Designing a minibinder against the acetylase RimI

The target is RimI from Actinomycetes, an enzyme that acetylates ribosomal protein S18. The site is a helix near its N-terminus and the loop that follows, and the binder is a 64-residue, three-helix miniprotein. Every structure and binding outcome here is a computed prediction, with no assay behind it.

Target: MEIRPRTPADLDACVEALAAVQVADRYPVDWPDDPARWLTPDGVTGAWIAVEDASVLGHVAVTHDGEITRLYVAPSARGCGLATRLLDTVASAVRGPLRLQVSSEGTAAIACYERAGWRRTGSTRATWHNAAGEPALLHHYVSPSPVVSRTPQGSEC

Starting binder: QREYTLAEAKRLYKRMRKYIKKSKKFAELFLEHLENQLSRTKDEELKKYLRKVIKEIEKDIANN

This is the structural model for those sequences.
Amino acid sequence: MEIRPRTPADLDACVEALAAVQVADRYPVDWPDDPARWLTPDGVTGAWIAVEDASVLGHVAVTHDGEITRLYVAPSARGCGLATRLLDTVASAVRGPLRLQVSSEGTAAIACYERAGWRRTGSTRATWHNAAGEPALLHHYVSPSPVVSRTPQGSEC
Amino acid sequence: QREYTLAEAKRLYKRMRKYIKKSKKFAELFLEHLENQLSRTKDEELKKYLRKVIKEIEKDIANN
């Protein structure tokens, strides 16, 4: 499995993975008329995918102001590890604090992000409604400080 | 988790049909979803529709 920048040629495979996520989780709640365009919303400056055997197993994008968006993992590849690896890849490529929002109902994802050191900074009610018909409660998170490797001590002398 | 209505199920199948045909793995995932809905619903028209679509997808998988 490889994590790399997304190219235009990858978009069909990203949409196929998103279709599996939509069926499993109802994300997005409504399937978009143009899913490939939906994966590049306004303000996105970078996107990465996890690939194996020509299949996309995960996806993440980031906006110019550090907002994580379009983060998803194919049901067949689920575990705390892949979403965190995608986020770490963005953190290495886009220096500075990152932010994400997660539905309060995504308890497994919340536990995963908090275990990885993401910190809750607040909560808001969305203008859109969740699957139960209520205004979605969104928890806001900021990234941990990146772990940096030090040059070996001998190289400083 | 809210169950799909008949209209929503028809729309979902129509929009997902090209991915069902392209990927055996996705087709099997979609079947599991439909079978869960079939087991939960008391809507007779939805049951009839779900049984029809399940058979169509099973044929597609068997032929490929």
């Amino acid at each position: 499995m490889e994590i790399r920048p997304r190219t235009p040629a990858d978009l069909d495979a990203c949409v196929e993975a998103l279709a599996a996520v939509q069926v499993a989780d109802r994300y997005p709640v409504d399937w978009p008329d143009d899913p490939a365009r939906w994966l590049t919303p306004d303000g996105v400056t970078g996107a990465w995918i996890a690939v194996e055997d020509a299949s996309v197993l995960g996806h993440v994008a980031v906006t110019h102001d550090g907002e994580i968006t379009r983060l998803y993992v194919a049901p067949s590849a689920r575990g705390c590890g892949l979403a965190t690896r995608l986020l770490d890849t963005v953190a290495s490529a886009v220096r500075g604090p990152l932010r994400l929002q997660v539905s309060s109902e995504g308890t497994a994802a919340i536990a995963c992000y908090e275990r990885a050191g993401w910190r809750r900074t607040g909560s808001t009610r969305a203008t859109w409604h969740n699957a139960a018909g209520e205004p979605a409660l969104l928890h806001h998170y900021v990234s941990p400080s990146p772990v940096v490797s030090r040059t070996p001590q001998g190289s400083e002398c | 988790q809210r169950e799909y209505t008949l209209a929503e199920a028809k729309r979902l199948y129509k929009r997902m049909r090209k991915y069902i045909k392209k990927s055996k793995k996705f087709a099997e995932l979609f079947l599991e979803h439909l079978e869960n809905q079939l087991s939960r619903t008391k809507d007779e028209e939805l049951k009839k529709y779900l049984r029809k679509v399940i058979k169509e997808i099973e044929k597609d998988i068997a032929n490929n």

At the start, binder Met16, Tyr19, Phe26, Leu29, Phe30 and His33 together cover Val15, Ala19, Ala20, Gln22 and Val23 of the target helix, while Lys22 pairs with target Glu16. In the target loop, Arg26 meets binder Arg2, Tyr4 and Glu8, and Trp31 meets Arg15, Met16 and Tyr19. Arg15 also pairs with target Asp33. This design is the first lead. All substitutions are in the binder, and each mutant is built on and compared with the current lead.

Against the starting design, Tyr4→Phe/Leu12→Ala/Leu29→Gln is predicted to lose on binding by a wide margin. Tyr4 packs against target Arg26 in the lead, Leu12 grazes Gln22, and Leu29 rests on Ala20. The mutant cannot be placed reliably, so its contacts are unknown. A polar amide may suit the methyl group of Ala20 poorly, but any of the three changes could be responsible.

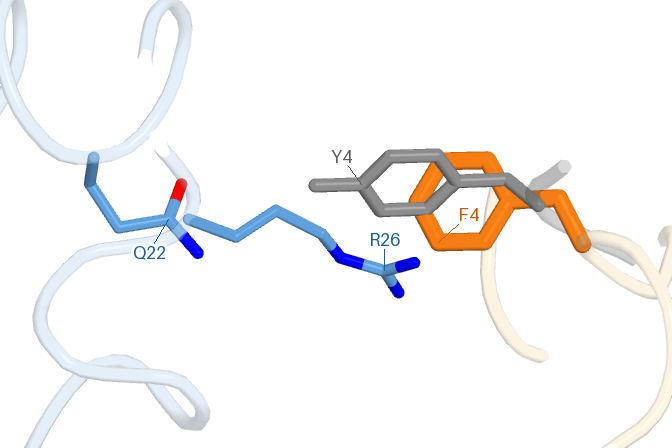
Tyr4→Phe overlaid on the lead's pose near target Gln22 and Arg26, with the old side chain gray, the new one orange and target residues blue. The close-ups each come from a single predicted structure, whose polar contacts are dashed; the text counts only contacts that most of the models share.

With Leu29→Tyr/Glu56→Phe, predicted affinity rises sharply. Leucine reaches only target Ala20, whereas tyrosine spreads across Ala20, Val23 and Pro75 and hydrogen-bonds to the Ala20 backbone. Elsewhere, binder Tyr4 gains a hydrogen bond to the Val23 backbone, Met16 reaches Val23, and Ser23 bonds to Glu16 as Lys22 loses its salt bridge there. Position 56, in the third helix, makes no lasting contact either way. A broad ring over small nonpolar side chains is the plausible explanation, though the substitutions are not separated. This mutant becomes the current lead.

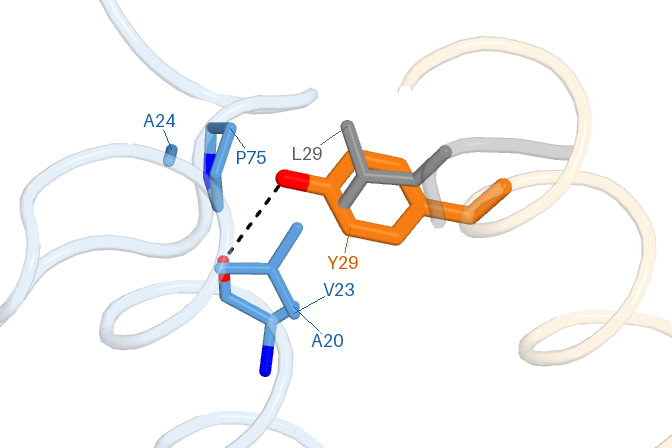
Leu29→Tyr with target Ala20, Val23, Ala24 and Pro75.

The Tyr4→Trp/Tyr29→Phe mutant is predicted to lose affinity. Phe29 keeps the packing but has no hydroxyl for the hydrogen bond to target Ala20. Trp4 loses the bond to the Val23 backbone and only brushes Arg26. Binder Arg2 also loses its backbone bond to Arg26, although His33 picks up Ala24. With both tyrosines changed, this comparison cannot say which matters more.

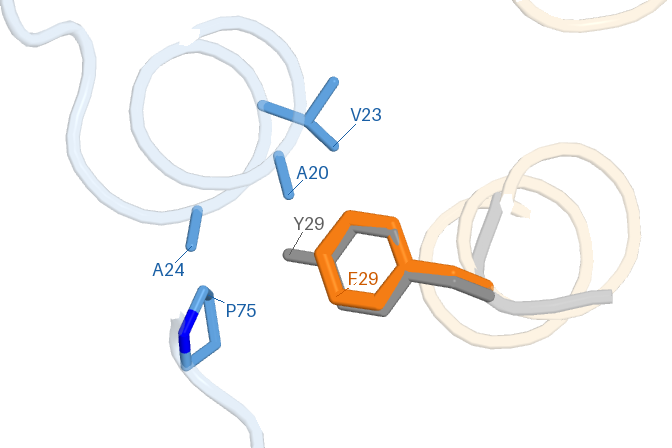
Tyr29→Phe with target Ala20, Val23, Ala24 and Pro75.

Lys22→Met/Phe30→Leu brings a large predicted loss, and the model finds no convincing placement. In the lead, Lys22 now pairs with target Asp12 and Phe30 lies against Val23. Methionine cannot form that salt bridge, and leucine may cover the valine less fully than a ring does.

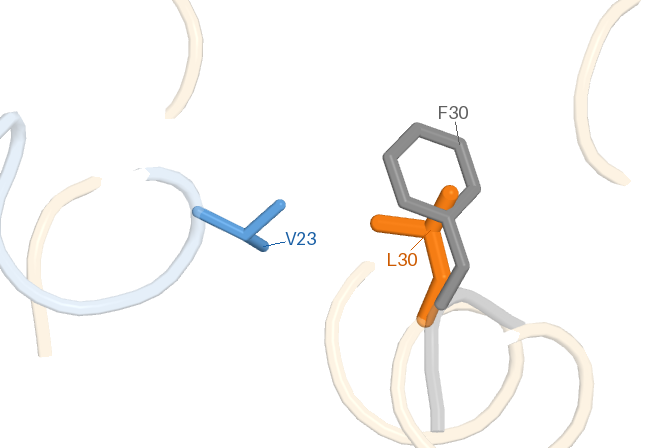
Phe30→Leu overlaid on the lead's pose beside target Val23.

Against the current lead, Arg2→Ile/Arg15→Asn/Ile57→Val is expected to win on binding. In the binder's N-terminal loop, Arg2 offers only a backbone hydrogen bond to target Arg26, whereas Ile2 packs against both Asp25 and Arg26. Position 15 touches Trp31 before and after, and position 57 stays off the interface. The added packing may help, as may removing a positive charge near Arg26, but neither effect is isolated. All three substitutions carry forward into the new lead.

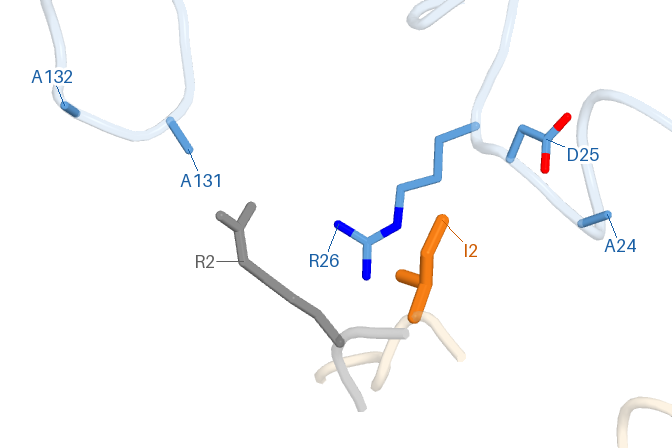
Arg2→Ile with target Ala24, Asp25, Arg26, Ala131 and Ala132.

With Glu8→Asp/Leu12→Arg/Phe26→Ala, predicted affinity falls steeply. Asp8 keeps the salt bridge to target Arg26. Arg12 trades leucine's packing on Val23 for hydrogen bonds to Gln22 and the Val23 backbone, but puts its charge next to Arg26. Phe26 spans Glu16, Ala19 and Ala20, while alanine scarcely reaches Ala19. The binder shifts, making new contacts with Asp30 and Ala131 as Ile2 leaves Asp25 and Arg26 and Tyr4 loses its hydrogen bond. The new contacts apparently cannot make up for lost packing and charge repulsion.

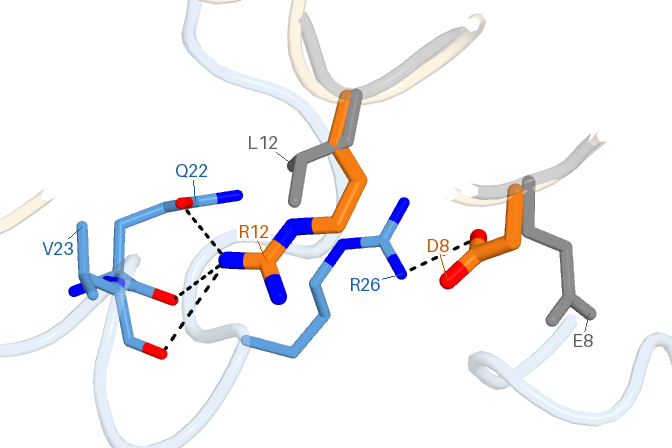
Leu12→Arg and Glu8→Asp with target Gln22, Val23 and Arg26, the earlier binder overlaid on the mutant's pose.

The Lys22→Arg/Tyr29→Phe mutant keeps about the same predicted affinity, and the lead stands. Neither lysine nor arginine at 22 holds a steady contact here. Phe29 gives up the hydrogen bond to target Ala20 but packs on Ala20, Val23 and Pro75. This suggests that the ring matters more than its hydroxyl, and points to Trp4 as the likelier cause of the earlier loss with Phe29.

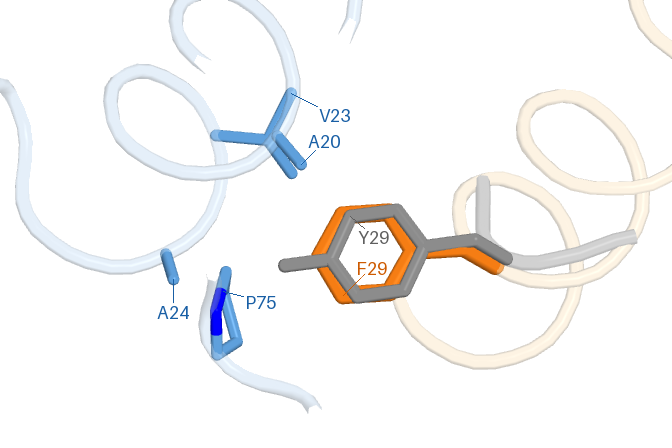
Tyr29→Phe in this mutant, with target Ala20, Val23, Ala24 and Pro75.

Lys25→Arg/Tyr29→His/His33→Leu gives a large predicted loss, with no trustworthy pose to inspect. All three positions lie in the binder's second helix. In the lead, Lys25 hydrogen-bonds to target Ser55, Tyr29 covers Ala20 and Val23, and His33 touches Val23. A smaller, more polar ring at 29 may fit this nonpolar patch badly, though the other changes could contribute.

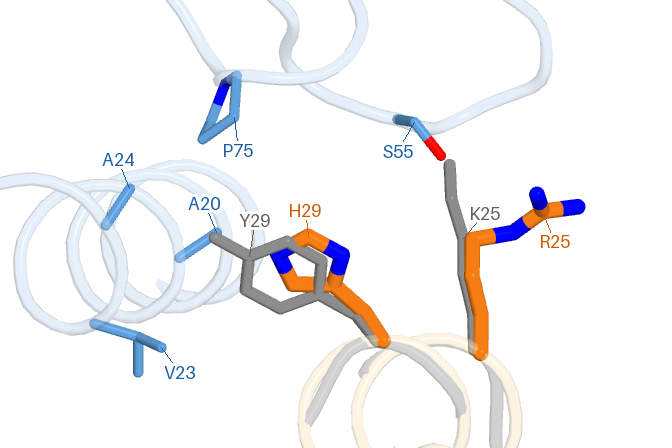
Tyr29→His and Lys25→Arg overlaid on the lead's pose, with target Ala20, Val23, Ala24, Ser55 and Pro75.

Against the current lead, Tyr4→Gln/Tyr19→Phe/His33→Asp is expected to lose on binding. Phe19 keeps tyrosine's contacts with target Val15, Ala19 and Trp31 and adds Glu16. Asp33 still touches Val23 and gains a salt bridge to Arg26. However, Gln4 loses the Val23 backbone bond and most of its contact with Arg26, and Ile2 and Glu8 let go of the target loop. That loosening seems to outweigh the new ion pair.

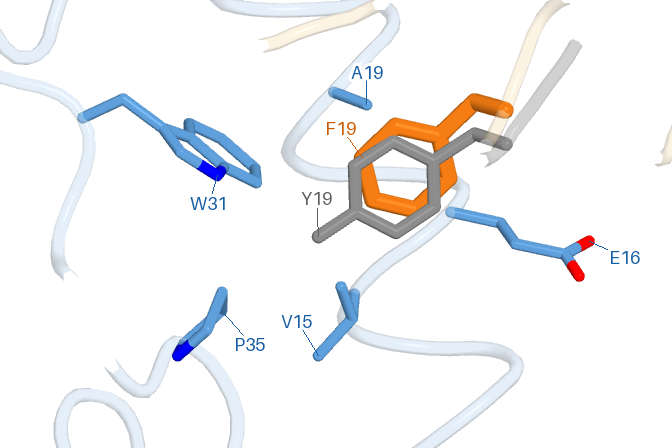
Tyr19→Phe with target Val15, Glu16, Ala19, Trp31 and Pro35.

With Phe26→His/His33→Asn, predicted affinity drops greatly and the binder's position becomes uncertain. In the lead, Phe26 lies over target Glu16, Ala19 and Ala20, and His33 against Val23. Both replacements are smaller and polar, so they probably cover this face of the helix less well.

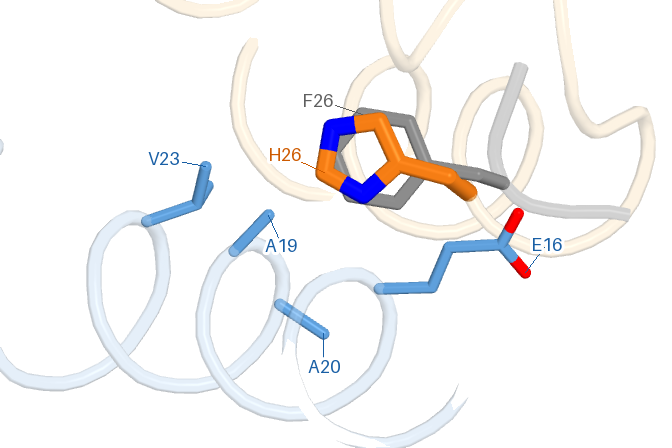
Phe26→His with target Glu16, Ala19, Ala20 and Val23.

The Glu8→Asn/Leu12→His mutant loses a great deal of predicted affinity. Neutral Asn8 gives up the salt bridge to target Arg26, and His12 swaps packing on Val23 for a hydrogen bond to Gln22. Binder Tyr4 and Met16 also lose their Val23 contacts, and Ile2 leaves Asp25, although Phe26 reaches Val23 and Lys22 pairs with Glu16. As with Arg12, a polar contact appears a poor exchange for leucine's fit, but the lost salt bridge may matter too.

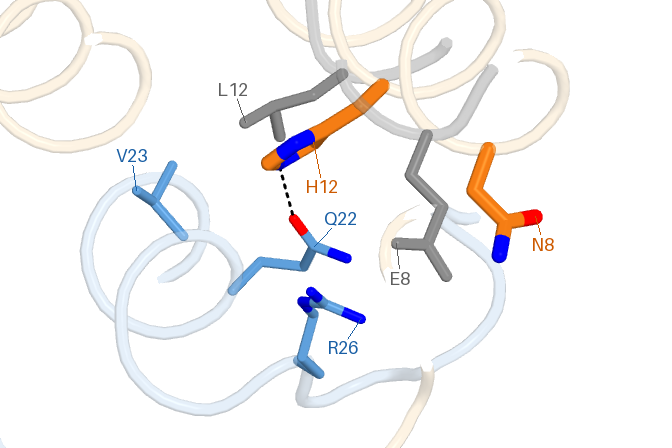
Leu12→His and Glu8→Asn with target Gln22, Val23 and Arg26.

Tyr4→Arg/Asn15→Lys comes out roughly level in predicted affinity and is not adopted. Arg4 loses tyrosine's packing on target Arg26 but hydrogen-bonds to the backbone of both Gln22 and Val23. Lys15 rests on Trp31 as asparagine does, while Met16 slips off Val23. Arginine keeps the backbone bond that tryptophan and glutamine lose, which may be why it is tolerated.

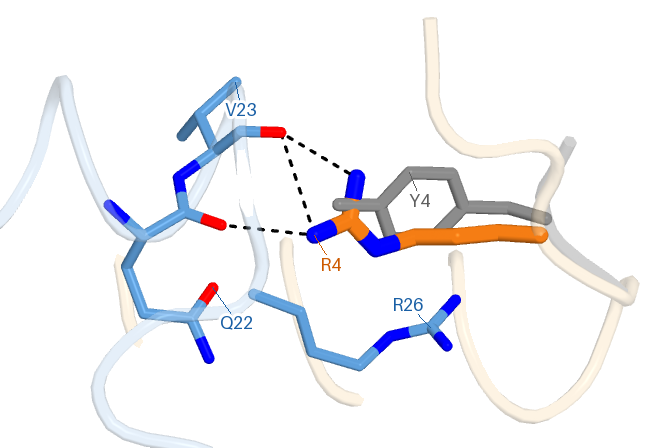
Tyr4→Arg with target Gln22, Val23 and Arg26.

Against the current lead, Ile2→Tyr/Glu8→Tyr/Phe26→Asn is predicted to bind less well. Tyr2 keeps target Arg26 and exchanges Asp25 for Ala131. Tyr8 packs on Arg26 without pairing with its charge, and binder Arg11 now sits close to that same arginine. Asn26 replaces the ring's packing with a hydrogen bond to the Glu16 backbone. Lys22 gains a salt bridge to Glu16, but Tyr4 and Ser23 lose their hydrogen bonds. Poorer charge matching and thinner packing could both contribute.

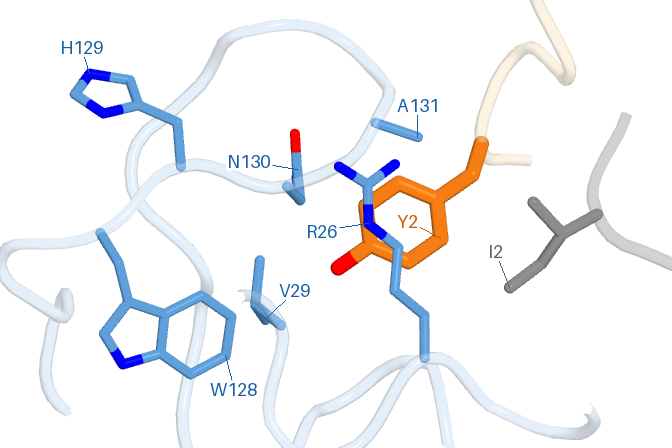
Ile2→Tyr with target Arg26, Val29, Trp128, His129, Asn130 and Ala131, the earlier binder overlaid on the mutant's pose.

With Ile2→Asp/Phe26→Met, predicted affinity decreases by a wide margin. Asp2 leaves target Asp25 and Arg26 and only skims Ala131, perhaps repelled by Asp25. Met26 still covers Ala19 and Ala20 but not Glu16, and Tyr29 loses its hydrogen bond. A flexible chain may not replace the ring's flat surface, though Asp2 could account for much of the loss.

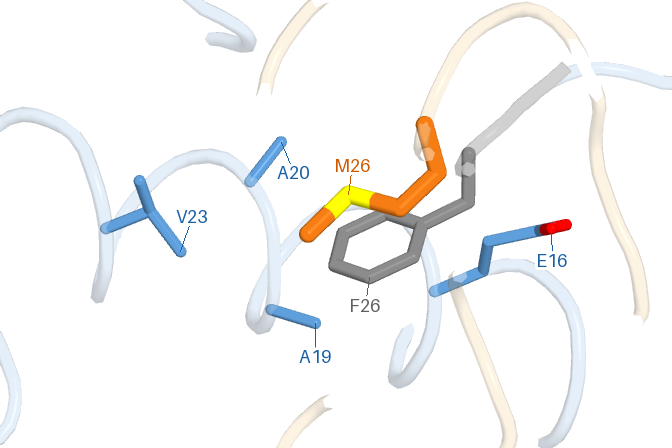
Phe26→Met with target Glu16, Ala19, Ala20 and Val23.

The Phe26→His/Phe30→Gln mutant suffers a large loss of predicted affinity and yields no dependable complex. The two phenylalanines, a helical turn apart, cover the target helix from Glu16 to Val23 in the lead. Making both polar probably removes much of the hydrophobic surface that seats the binder.

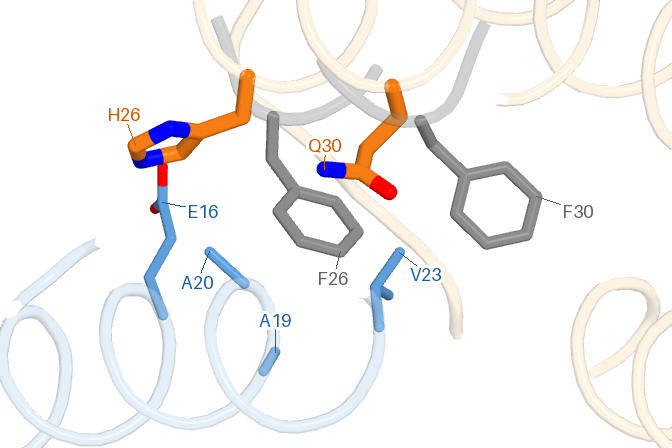
Phe26→His and Phe30→Gln overlaid on the lead's pose, with target Glu16, Ala19, Ala20 and Val23.

Glu3→Arg/Asn15→Asp/Tyr29→Gly gives a predicted loss. Arg3 no longer makes the backbone hydrogen bond to target Arg26, while Asp15 still touches Trp31. Gly29 loses all of tyrosine's contacts with Ala20 and Val23. The missing ring is a likely cause, and glycine may also weaken the binder's helix.

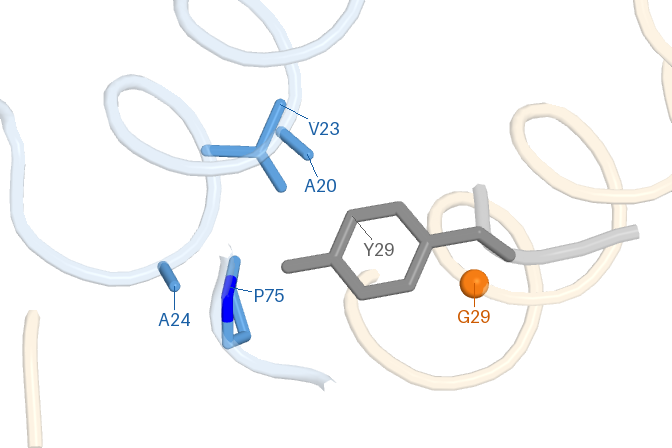
Tyr29→Gly with target Ala20, Val23, Ala24 and Pro75.

The best design overall therefore carries Arg2→Ile/Arg15→Asn/Leu29→Tyr/Glu56→Phe/Ile57→Val. It is predicted to bind far better than the starting design, with a confidently modelled interface.

Final binder: QIEYTLAEAKRLYKNMRKYIKKSKKFAEYFLEHLENQLSRTKDEELKKYLRKVIKFVEKDIANN

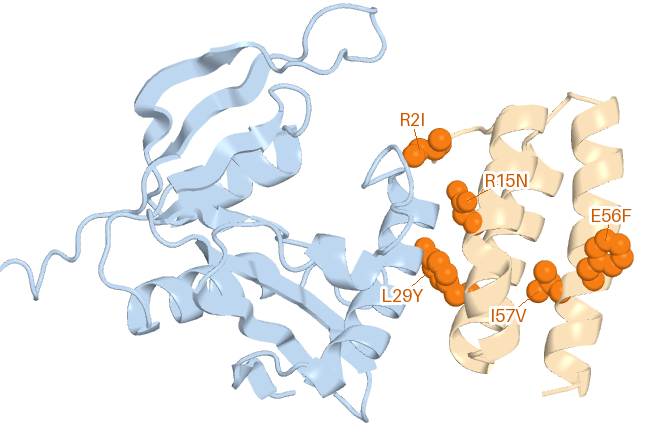
The final complex, with the target pale blue, the binder pale orange and side chains that differ from the start as orange spheres.

The predictions favor broad, mostly hydrophobic cover for target Ala19, Ala20 and Val23. On the binder's second helix, that means phenylalanine at 26 and 30, tyrosine or phenylalanine at 29, and histidine retained at 33. On the first helix, Leu12 and Met16 close around Val23, while Met16 and Tyr19 bridge Ala19 and Trp31. Position 15 touches Trp31 with every side chain tried and seems less demanding.

Around target Arg26, the favored arrangement is a nonpolar Ile2, the backbone hydrogen bond from Glu3, an acidic residue at 8, and tyrosine or arginine at 4 to hydrogen-bond to the Val23 backbone. Binder Ser23 and Lys25 add hydrogen bonds to Glu16 and Ser55 at the edge.

The models disfavor small or polar replacements at 12, 26, 29 and 30, aspartate at 2, and trading packing for an extra hydrogen bond. Because every mutant combines substitutions, these preferences are inferences from the pattern as a whole.